The starting design is a helical minibinder of 94 residues. It lays its second, third and fourth helices, along with a connecting loop, against a response regulator receiver domain-containing protein from Pedobacter.

Starting design: PEYLRYYQEYGYPFPMEYMSPEERKRAEEIVDRIDIELAKRMLEAMTPEEREEFFSFAKKNPGLEFMEFLRRFRKVLAERNPELLEKVEKARRQ

Target: MEKVEILVVGCNPEILAVILRLINANEQWNATGAASYAETIDFLQSGTYSLLLLGAGLAEDEETGLRDFASANFPDLKIVDHFGGGSGLLFAEIYQALT

Predicted starting complex, target first:
């Protein structure tokens, strides 16, 4: 069964690890973590993703640049902000973007 | 201390300093499952406009544990959107 591929961007490694674990607990989703702007670009160019989840830690210009790059090169990719709020809100953010 | 502050600030599972590591993991998994199922039921009952209100509130109130987020959201809904409050309360009772 094919899983939905989710790319998660987060510059704090402890927070990123928690988010990846929570997403990967859903058997229908698979999370890949990127710890920087550059790593995110590398993953986007080498893999195929349904959703880009923007975590905390990117500078404002990096976030803007990433949104611009993703929108220009991957128009079907859903881009979602994560605001904190625990596993329920994380799930809600992803679920909304995919449905 | 930074991990604990993040834990409290972003609303991940309640403090577990009085539990064994195994008890903490199980409690976190149970809470995660409960919160995720609740979130799913709520969203399934919402119109697109109601979902916008939900996510707009989340954006304005970052870093809350999920149950505290819902407590505050429900308080606002009681005054401004009783129809959506009813949907949220119904989801919570299942």
């Amino acid at each position: 069964m094919e899983k939905v591929e989710i790319l998660v961007v987060g510059c704090n490694p402890e927070i990123l690890a928690v988010i990846l674990r929570l997403i990967n607990a859903n058997e229908q989703w698979n999370a890949t973590g990127a710890a920087s702007y550059a790593e995110t670009i590398d993953f986007l160019q080498s893999g195929t993703y349904s959703l880009l989840l923007l975590g905390a830690g990117l500078a404002e210009d990096e976030e803007t640049g990433l949104r611009d790059f993703a929108s220009a090169n991957f128009p079907d990719l859903k881009i979602v902000d994560h605001f904190g709020g625990g596993s329920g809100l994380l799930f809600a953010e992803i679920y909304q973007a995919l449905t | 201390p930074e991990y604990l502050r993040y834990y409290q600030e972003y609303g991940y599972p309640f403090p577990m300093e009085y539990m064994s590591p195994e008890e903490r993991k199980r409690a976190e998994e149970i809470v995660d499952r409960i919160d995720i199922e609740l979130a799913k039921r709520m969203l399934e009952a919402m119109t697109p406009e109601e979902r916008e209100e939900f996510f707009s509130f989340a954006k304005k109130n970052p870093g809350l544990e999920f149950m505290e987020f819902l407590r505050r959201f429900r308080k606002v809904l009681a005054e401004r959107n009783p129809e959506l409050l009813e949907k949220v309360e119904k989801a919570r009772r299942q």

The binder's helices gather around the target helix spanning Ser87 to Gln96, while its loop forms backbone hydrogen bonds with target Phe83 and Gly85. Nothing here is measured; every structure and outcome is predicted. Each variant swaps residues in the best binder so far, the incumbent.

Problem: Binder Asp32, in helix 2, touches target Leu22 and hydrogen-bonds to target Ser87. Phe66, in helix 4, rests on target Gly88 and Leu89. With Asp32 to Glu and Phe66 to Trp, is the variant predicted to bind more tightly than the starting design?

Solution: Yes, more tightly, and both swaps carry forward. Glu32 keeps its neighbours, with a backbone hydrogen bond to target Ser87, and adds a salt bridge to target Arg21. Trp66 covers the same residues as before, and binder Phe69 now meets target Leu89. Longer reach and a broader ring may both help, though their effects cannot be separated.

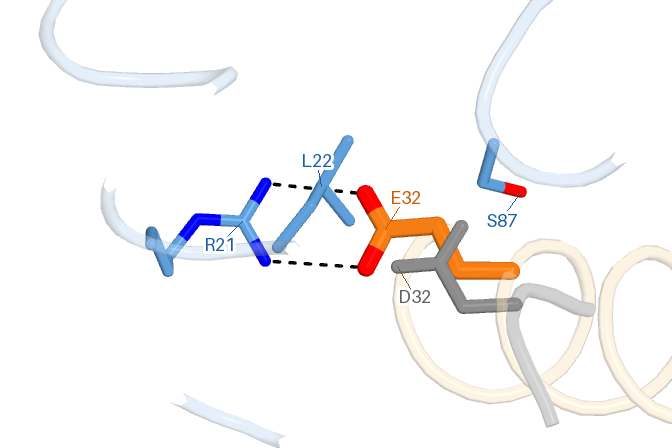
Asp32 to Glu, with the old side chain gray, the new one orange, and target Arg21, Leu22 and Ser87 blue. Only one of the repeated predictions is pictured each time, with dashes for its possible hydrogen bonds; the text goes by what most predictions agree on, which may be fewer bonds.

Problem: Leu43 lies against target Ala92 and Tyr95, and loop residue Gly63 bonds backbone to backbone with target Phe83. Do Leu43 to Phe and Gly63 to Phe give better predicted affinity than the incumbent has?

Solution: No, far poorer affinity. The binder can no longer be placed reliably. A ring may crowd position 43, or the loop may need glycine's backbone freedom.

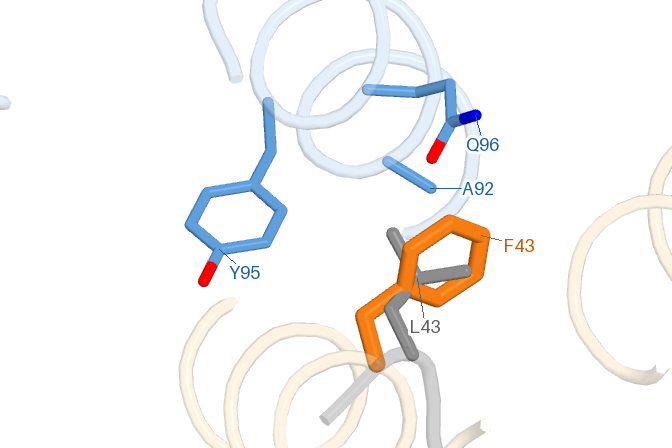
Leu43 to Phe beside target Ala92, Tyr95 and Gln96.

Problem: Lys59, in helix 3, leans on target Phe83. Up, down or flat: how does Lys59 to Met affect predicted binding?

Solution: Down. Methionine touches the same ring, so the contacts do not explain the drop. Perhaps the positive charge is useful.

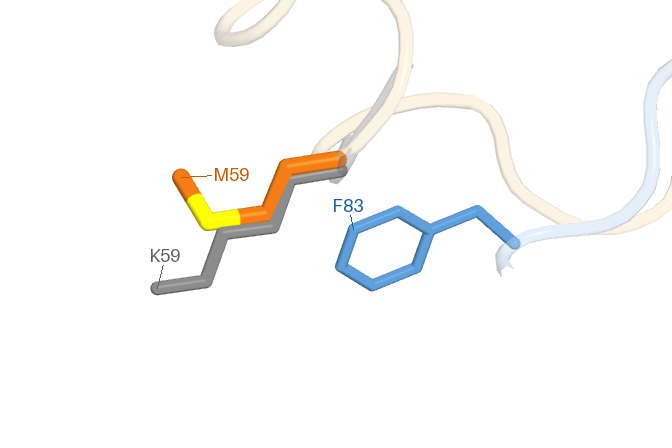
Lys59 to Met beside target Phe83.

Problem: Loop residue Pro62 grazes target Phe83, and Trp66 covers target Gly88 and Leu89. Is a variant with Pro62 to Asp and Trp66 to Leu expected to bind more tightly?

Solution: No, far less tightly. Asp62 settles against target Phe83, but Leu66 keeps only target Leu89. Binder Phe54 also loses target Ala92, and binder Ala58 loses target Leu89. The smaller side chain, the altered loop or both may loosen the central packing.

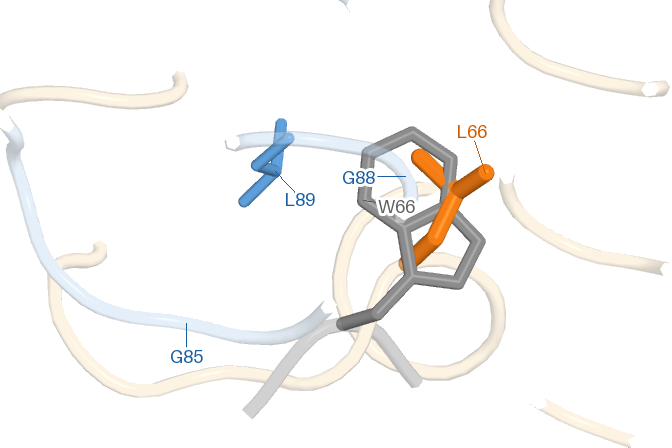
Trp66 to Leu beside target Gly85, Gly88 and Leu89.

Problem: Phe55, in helix 3, spans target Ala92, Glu93 and Gln96, while Arg71, in helix 4, has no lasting target contact. Do Phe55 to Leu and Arg71 to Glu improve predicted affinity?

Solution: No, affinity is far poorer. Leu55 loses target Ala92, although binder Arg51 and Pro62 gain packing against target Gln96 and Phe83, respectively. The missing ring is a plausible cause, but the charge reversal could also matter.

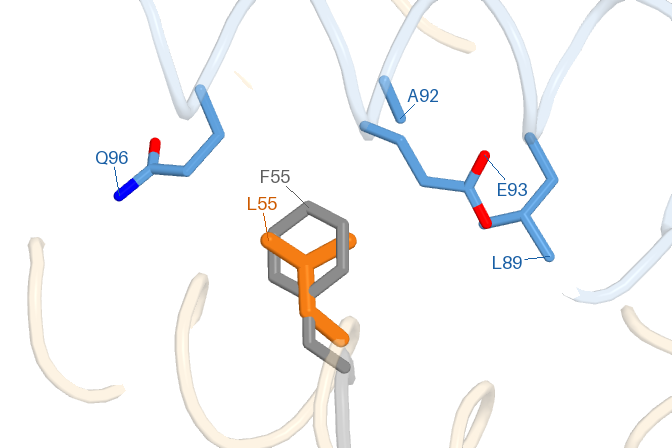
Phe55 to Leu beside target Leu89, Ala92, Glu93 and Gln96.

Problem: Glu32 pairs with target Arg21 and touches target Leu22 and Ser87, and Pro62 skims target Phe83. Up, down or flat: where do Glu32 to Ala and Pro62 to Leu send computed binding?

Solution: Far down, with no dependable bound arrangement. Alanine cannot form the salt bridge, and leucine may reshape the loop. Either could be responsible.

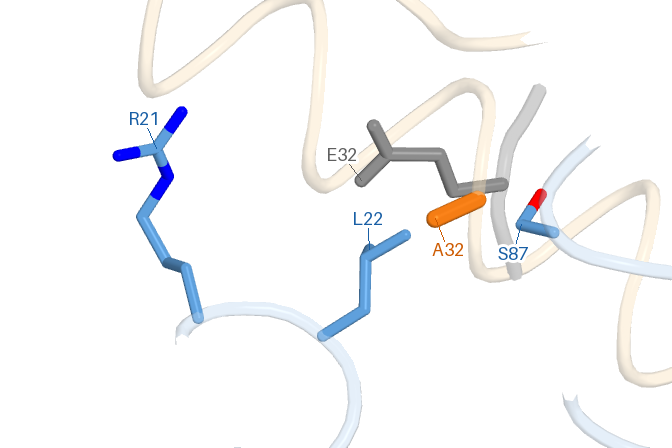
Glu32 to Ala beside target Arg21, Leu22 and Ser87.

Problem: Ile36, in helix 2, touches target Ser87 and Phe91, and Phe55 covers target Ala92, Glu93 and Gln96. Do Ile36 to Tyr and Phe55 to Asn make the modelled binder hold more tightly?

Solution: No, far less tightly, and its position becomes uncertain. Tyrosine may be too bulky, while small, polar asparagine probably cannot replace a phenyl ring's packing.

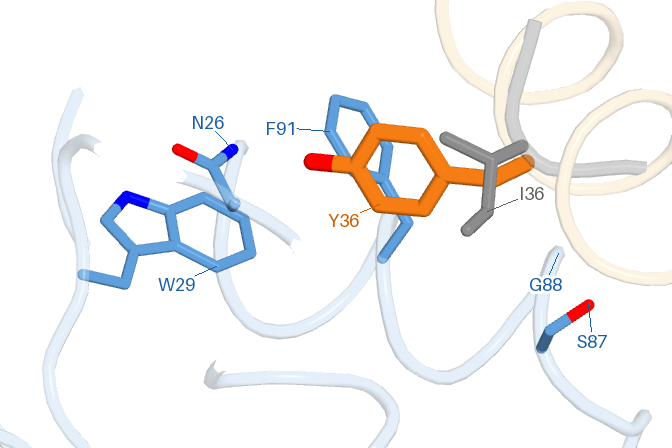
Ile36 to Tyr, laid onto the incumbent's pose, near target Ser87, Gly88 and Phe91.

Problem: Glu32 engages target Arg21, Leu22 and Ser87, and Ala58, in helix 3, sits against target Leu89. Do Glu32 to Ser and Ala58 to Phe give better predicted affinity?

Solution: No, far poorer affinity, and no convincing complex emerges. Serine gives up the charge, and phenylalanine may not fit a space suited to a methyl group.

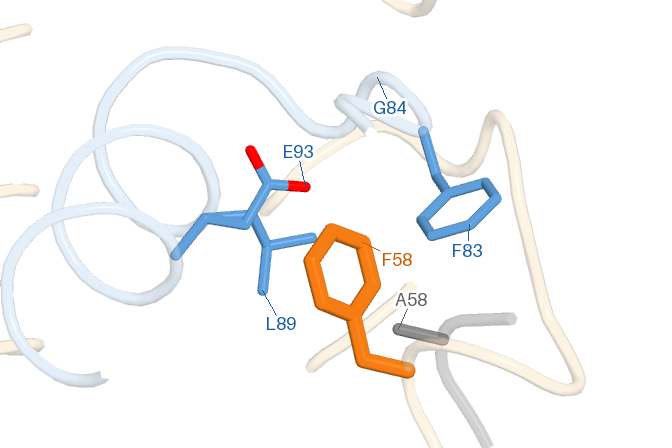
Ala58 to Phe beside target Phe83, Gly84, Leu89 and Glu93.

Problem: Ile36 meets target Ser87 and Phe91, and Phe55 meets target Ala92, Glu93 and Gln96. Up, down or flat: how do Ile36 to Glu and Phe55 to Glu affect predicted binding?

Solution: Sharply down, with no trustworthy contacts to inspect. An acid at 55 could sacrifice packing and repel target Glu93, but this pair alone cannot assign the blame.

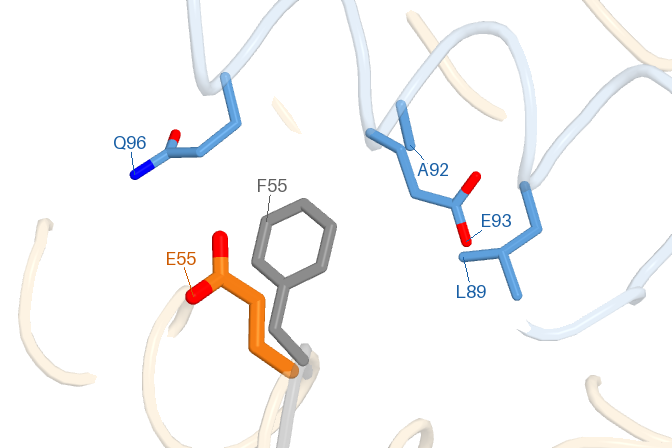
Phe55 to Glu, laid onto the incumbent's pose, near target Ala92, Glu93 and Gln96.

Problem: Leu43 contacts target Ala92 and Tyr95, and Phe69, in helix 4, contacts target Leu89. With Leu43 to Thr and Phe69 to Gly, is the variant predicted to bind more tightly?

Solution: No, far less tightly, and it finds no clear seat. Both swaps remove hydrophobic surface, and glycine may also weaken the helix.

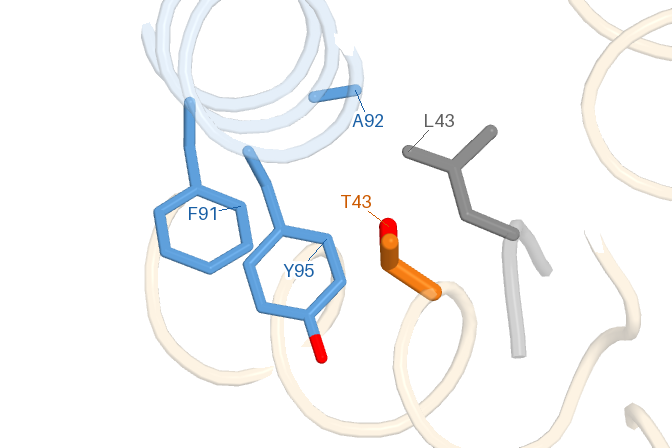
Leu43 to Thr beside target Phe91, Ala92 and Tyr95.

Problem: Leu43 faces target Ala92 and Tyr95, and Ala58 faces target Leu89. Do Leu43 to Lys and Ala58 to Leu give better computed affinity?

Solution: No, far poorer affinity, with the docking unresolved. Burying lysine's charge could be costly, as could squeezing leucine into alanine's place.

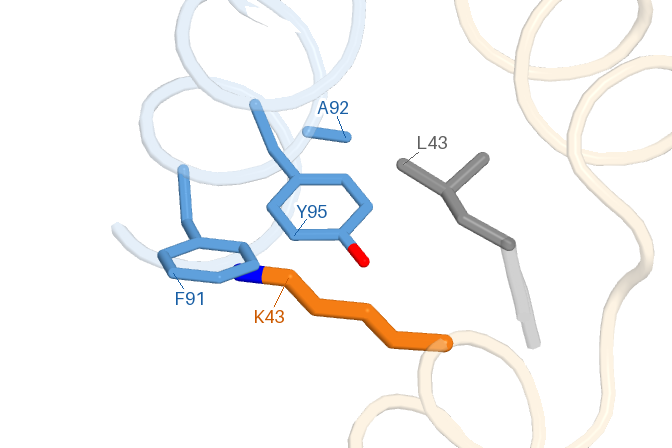
Leu43 to Lys, laid onto the incumbent's pose, near target Phe91, Ala92 and Tyr95.

Problem: Pro62 only brushes target Phe83. Up, down or flat: what does Pro62 to Leu alone do to predicted binding?

Solution: Far down. This single swap leaves the binder without a reliable placement. Proline restricts its backbone, so it probably shapes the loop for the hydrogen bonds made by binder Gly63 and Leu64. The earlier loss with Glu32 to Ala, which included this swap, therefore says little about position 32.

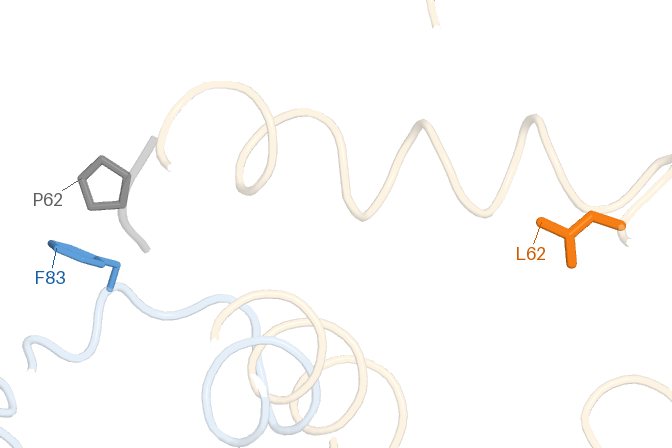
Pro62 to Leu, laid onto the incumbent's pose, near target Phe83.

Problem: Glu32 reaches target Arg21, Leu22 and Ser87, and Pro62 lies at the edge of target Phe83. Is a variant with Glu32 to His and Pro62 to Leu expected to bind more tightly?

Solution: No, far less tightly, again without a well-defined complex. The proline swap suffices for such a loss, so histidine's own effect stays unknown.

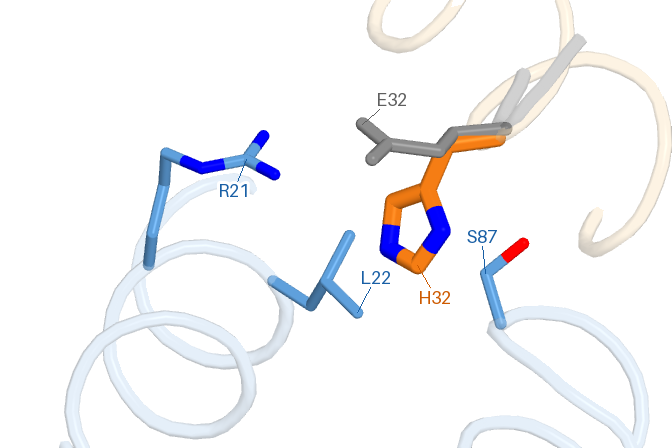
Glu32 to His, laid onto the incumbent's pose, near target Arg21, Leu22 and Ser87.

Problem: Ile36 rests on target Ser87 and Phe91. Does Ile36 to Glu alone give better predicted affinity?

Solution: Yes, better affinity, and this variant becomes the incumbent. Glu36 touches the same residues, so the contacts offer no clear reason. Its methylene groups may preserve packing while its charge suits the region near target Arg21. The earlier double glutamate loss now points to Phe55 to Glu, alone or in combination.

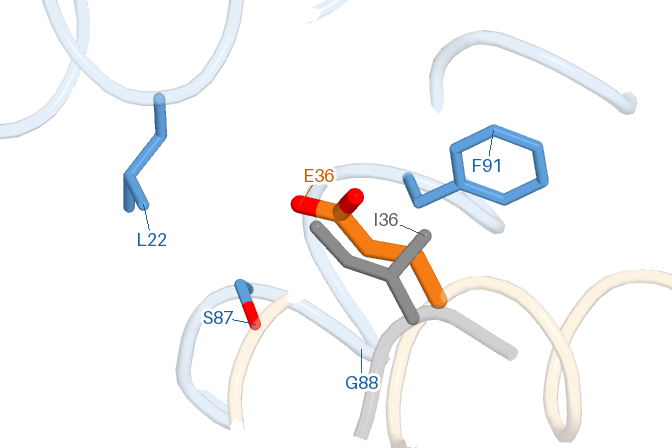
Ile36 to Glu beside target Leu22, Ser87, Gly88 and Phe91.

Problem: Lys40, in helix 2, lies along target Phe91 and Tyr95. Up, down or flat: how does Lys40 to Leu affect modelled binding?

Solution: Flat, so the incumbent keeps lysine. Leucine touches both rings, suggesting that a hydrocarbon chain is what counts here. Binder Trp66 gains target Gly85, while binder Glu44 loses its hydrogen bond and packing with target Tyr95, changes that may roughly cancel.

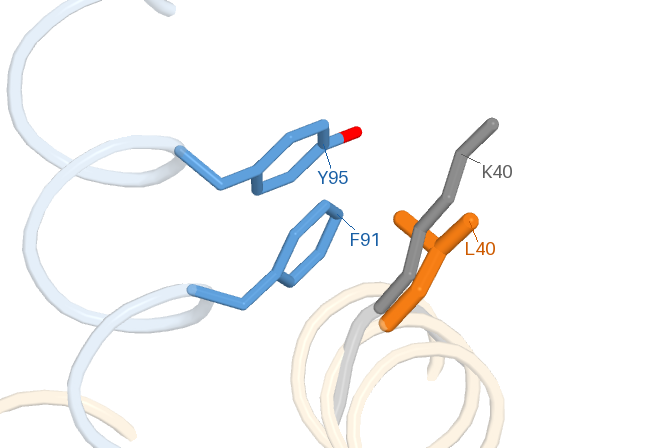
Lys40 to Leu beside target Phe91 and Tyr95.

Problem: Glu36 touches target Ser87 and Phe91, and Ala58 touches target Leu89. With Glu36 to Leu and Ala58 to Ile, is the variant predicted to bind more tightly?

Solution: No, far less tightly, and how it sits is unclear. Every enlargement of Ala58 has accompanied a large loss, suggesting crowding, but always alongside another swap, here one that removes a favorable glutamate.

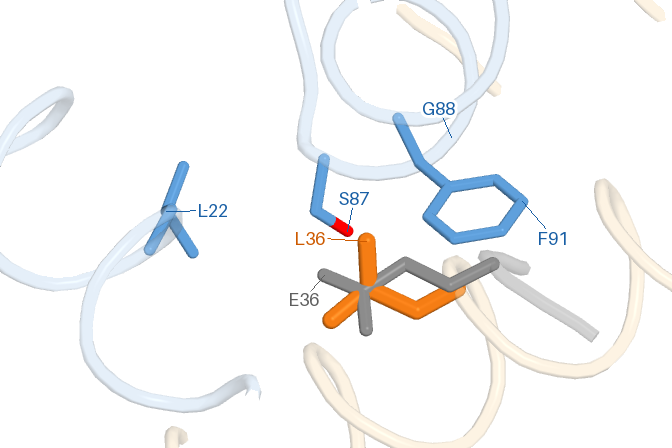
Glu36 to Leu beside target Leu22, Ser87, Gly88 and Phe91.

Problem: Glu36 sits against target Ser87 and Phe91. Does Glu36 to Arg give better computed affinity?

Solution: No, far poorer affinity. Arg36 keeps target Phe91 but loses target Ser87, and binder Glu32 loses its backbone hydrogen bond to that serine. Binder Asp35 bonds to the serine instead, and binder Pro62 gains packing with target Phe83. A long, positive side chain probably unsettles this patch.

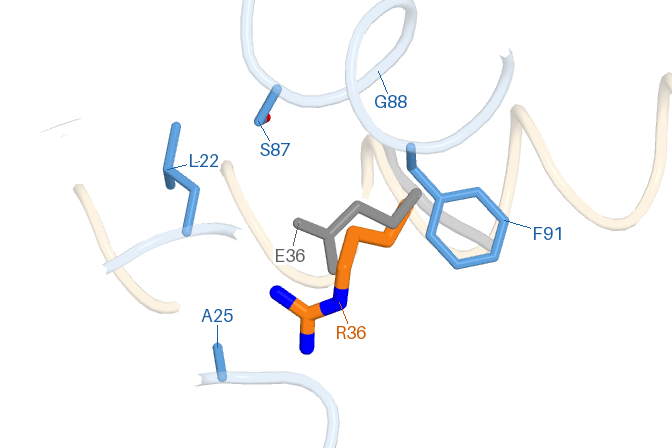
Glu36 to Arg beside target Leu22, Ala25, Ser87, Gly88 and Phe91.

Problem: Gln8, in helix 1, makes no persistent target contact, and Asp35, in helix 2, just grazes target Ser87 and Gly88. Up, down or flat: how do Gln8 to Glu and Asp35 to Asn affect predicted binding?

Solution: Up, and both swaps are kept. The contacts are unchanged and do not explain the gain. Removing a charge near binder Glu32 and Glu36 may ease repulsion within the helix, but neither swap is tested alone.

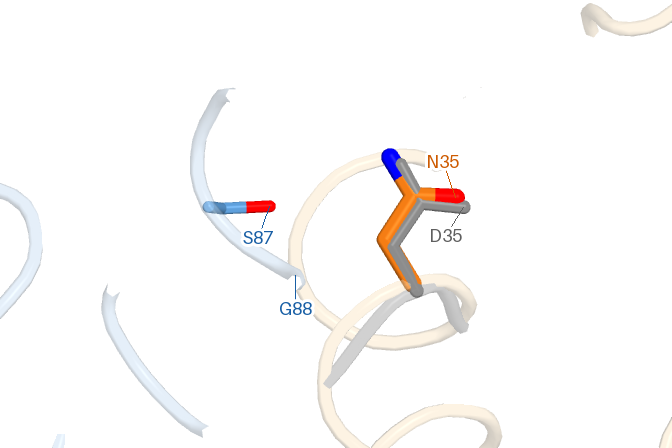
Asp35 to Asn beside target Ser87 and Gly88.

This variant is the best overall, with a confidently modelled interface and far better predicted binding than the start. It carries Gln8 to Glu, Asp32 to Glu, Asp35 to Asn, Ile36 to Glu and Phe66 to Trp.

Final design: PEYLRYYEEYGYPFPMEYMSPEERKRAEEIVERINEELAKRMLEAMTPEEREEFFSFAKKNPGLEWMEFLRRFRKVLAERNPELLEKVEKARRQ

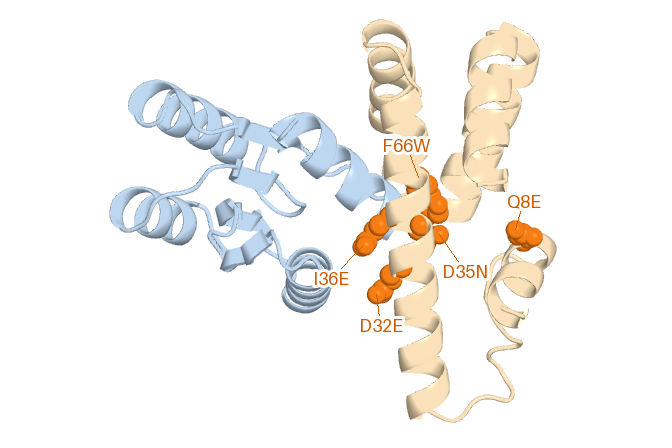
The final complex, with the target pale blue, the binder pale orange, and side chains that differ from the start as orange spheres.

The predictions favor a close hydrophobic fit around target Gly88, Leu89 and Ala92. The binder supplies it with aromatic rings at 54, 55, 66 and 69, leucine at 43, and small alanines at 39 and 58, though the evidence comes from contacts and paired swaps. They also favor a binder loop with Pro62 and Gly63, which makes backbone hydrogen bonds to target Phe83 and Gly85.

Around that centre, the favored binder has Glu32 reaching target Arg21, Glu36 beside target Ser87 and Phe91, and Lys59 against target Phe83, while position 40 accepts lysine or leucine. The predictions argue against leucine at 62, arginine at 36 and methionine at 59 and, less directly, against enlarging Ala58, replacing Leu43 or stripping rings from the central patch.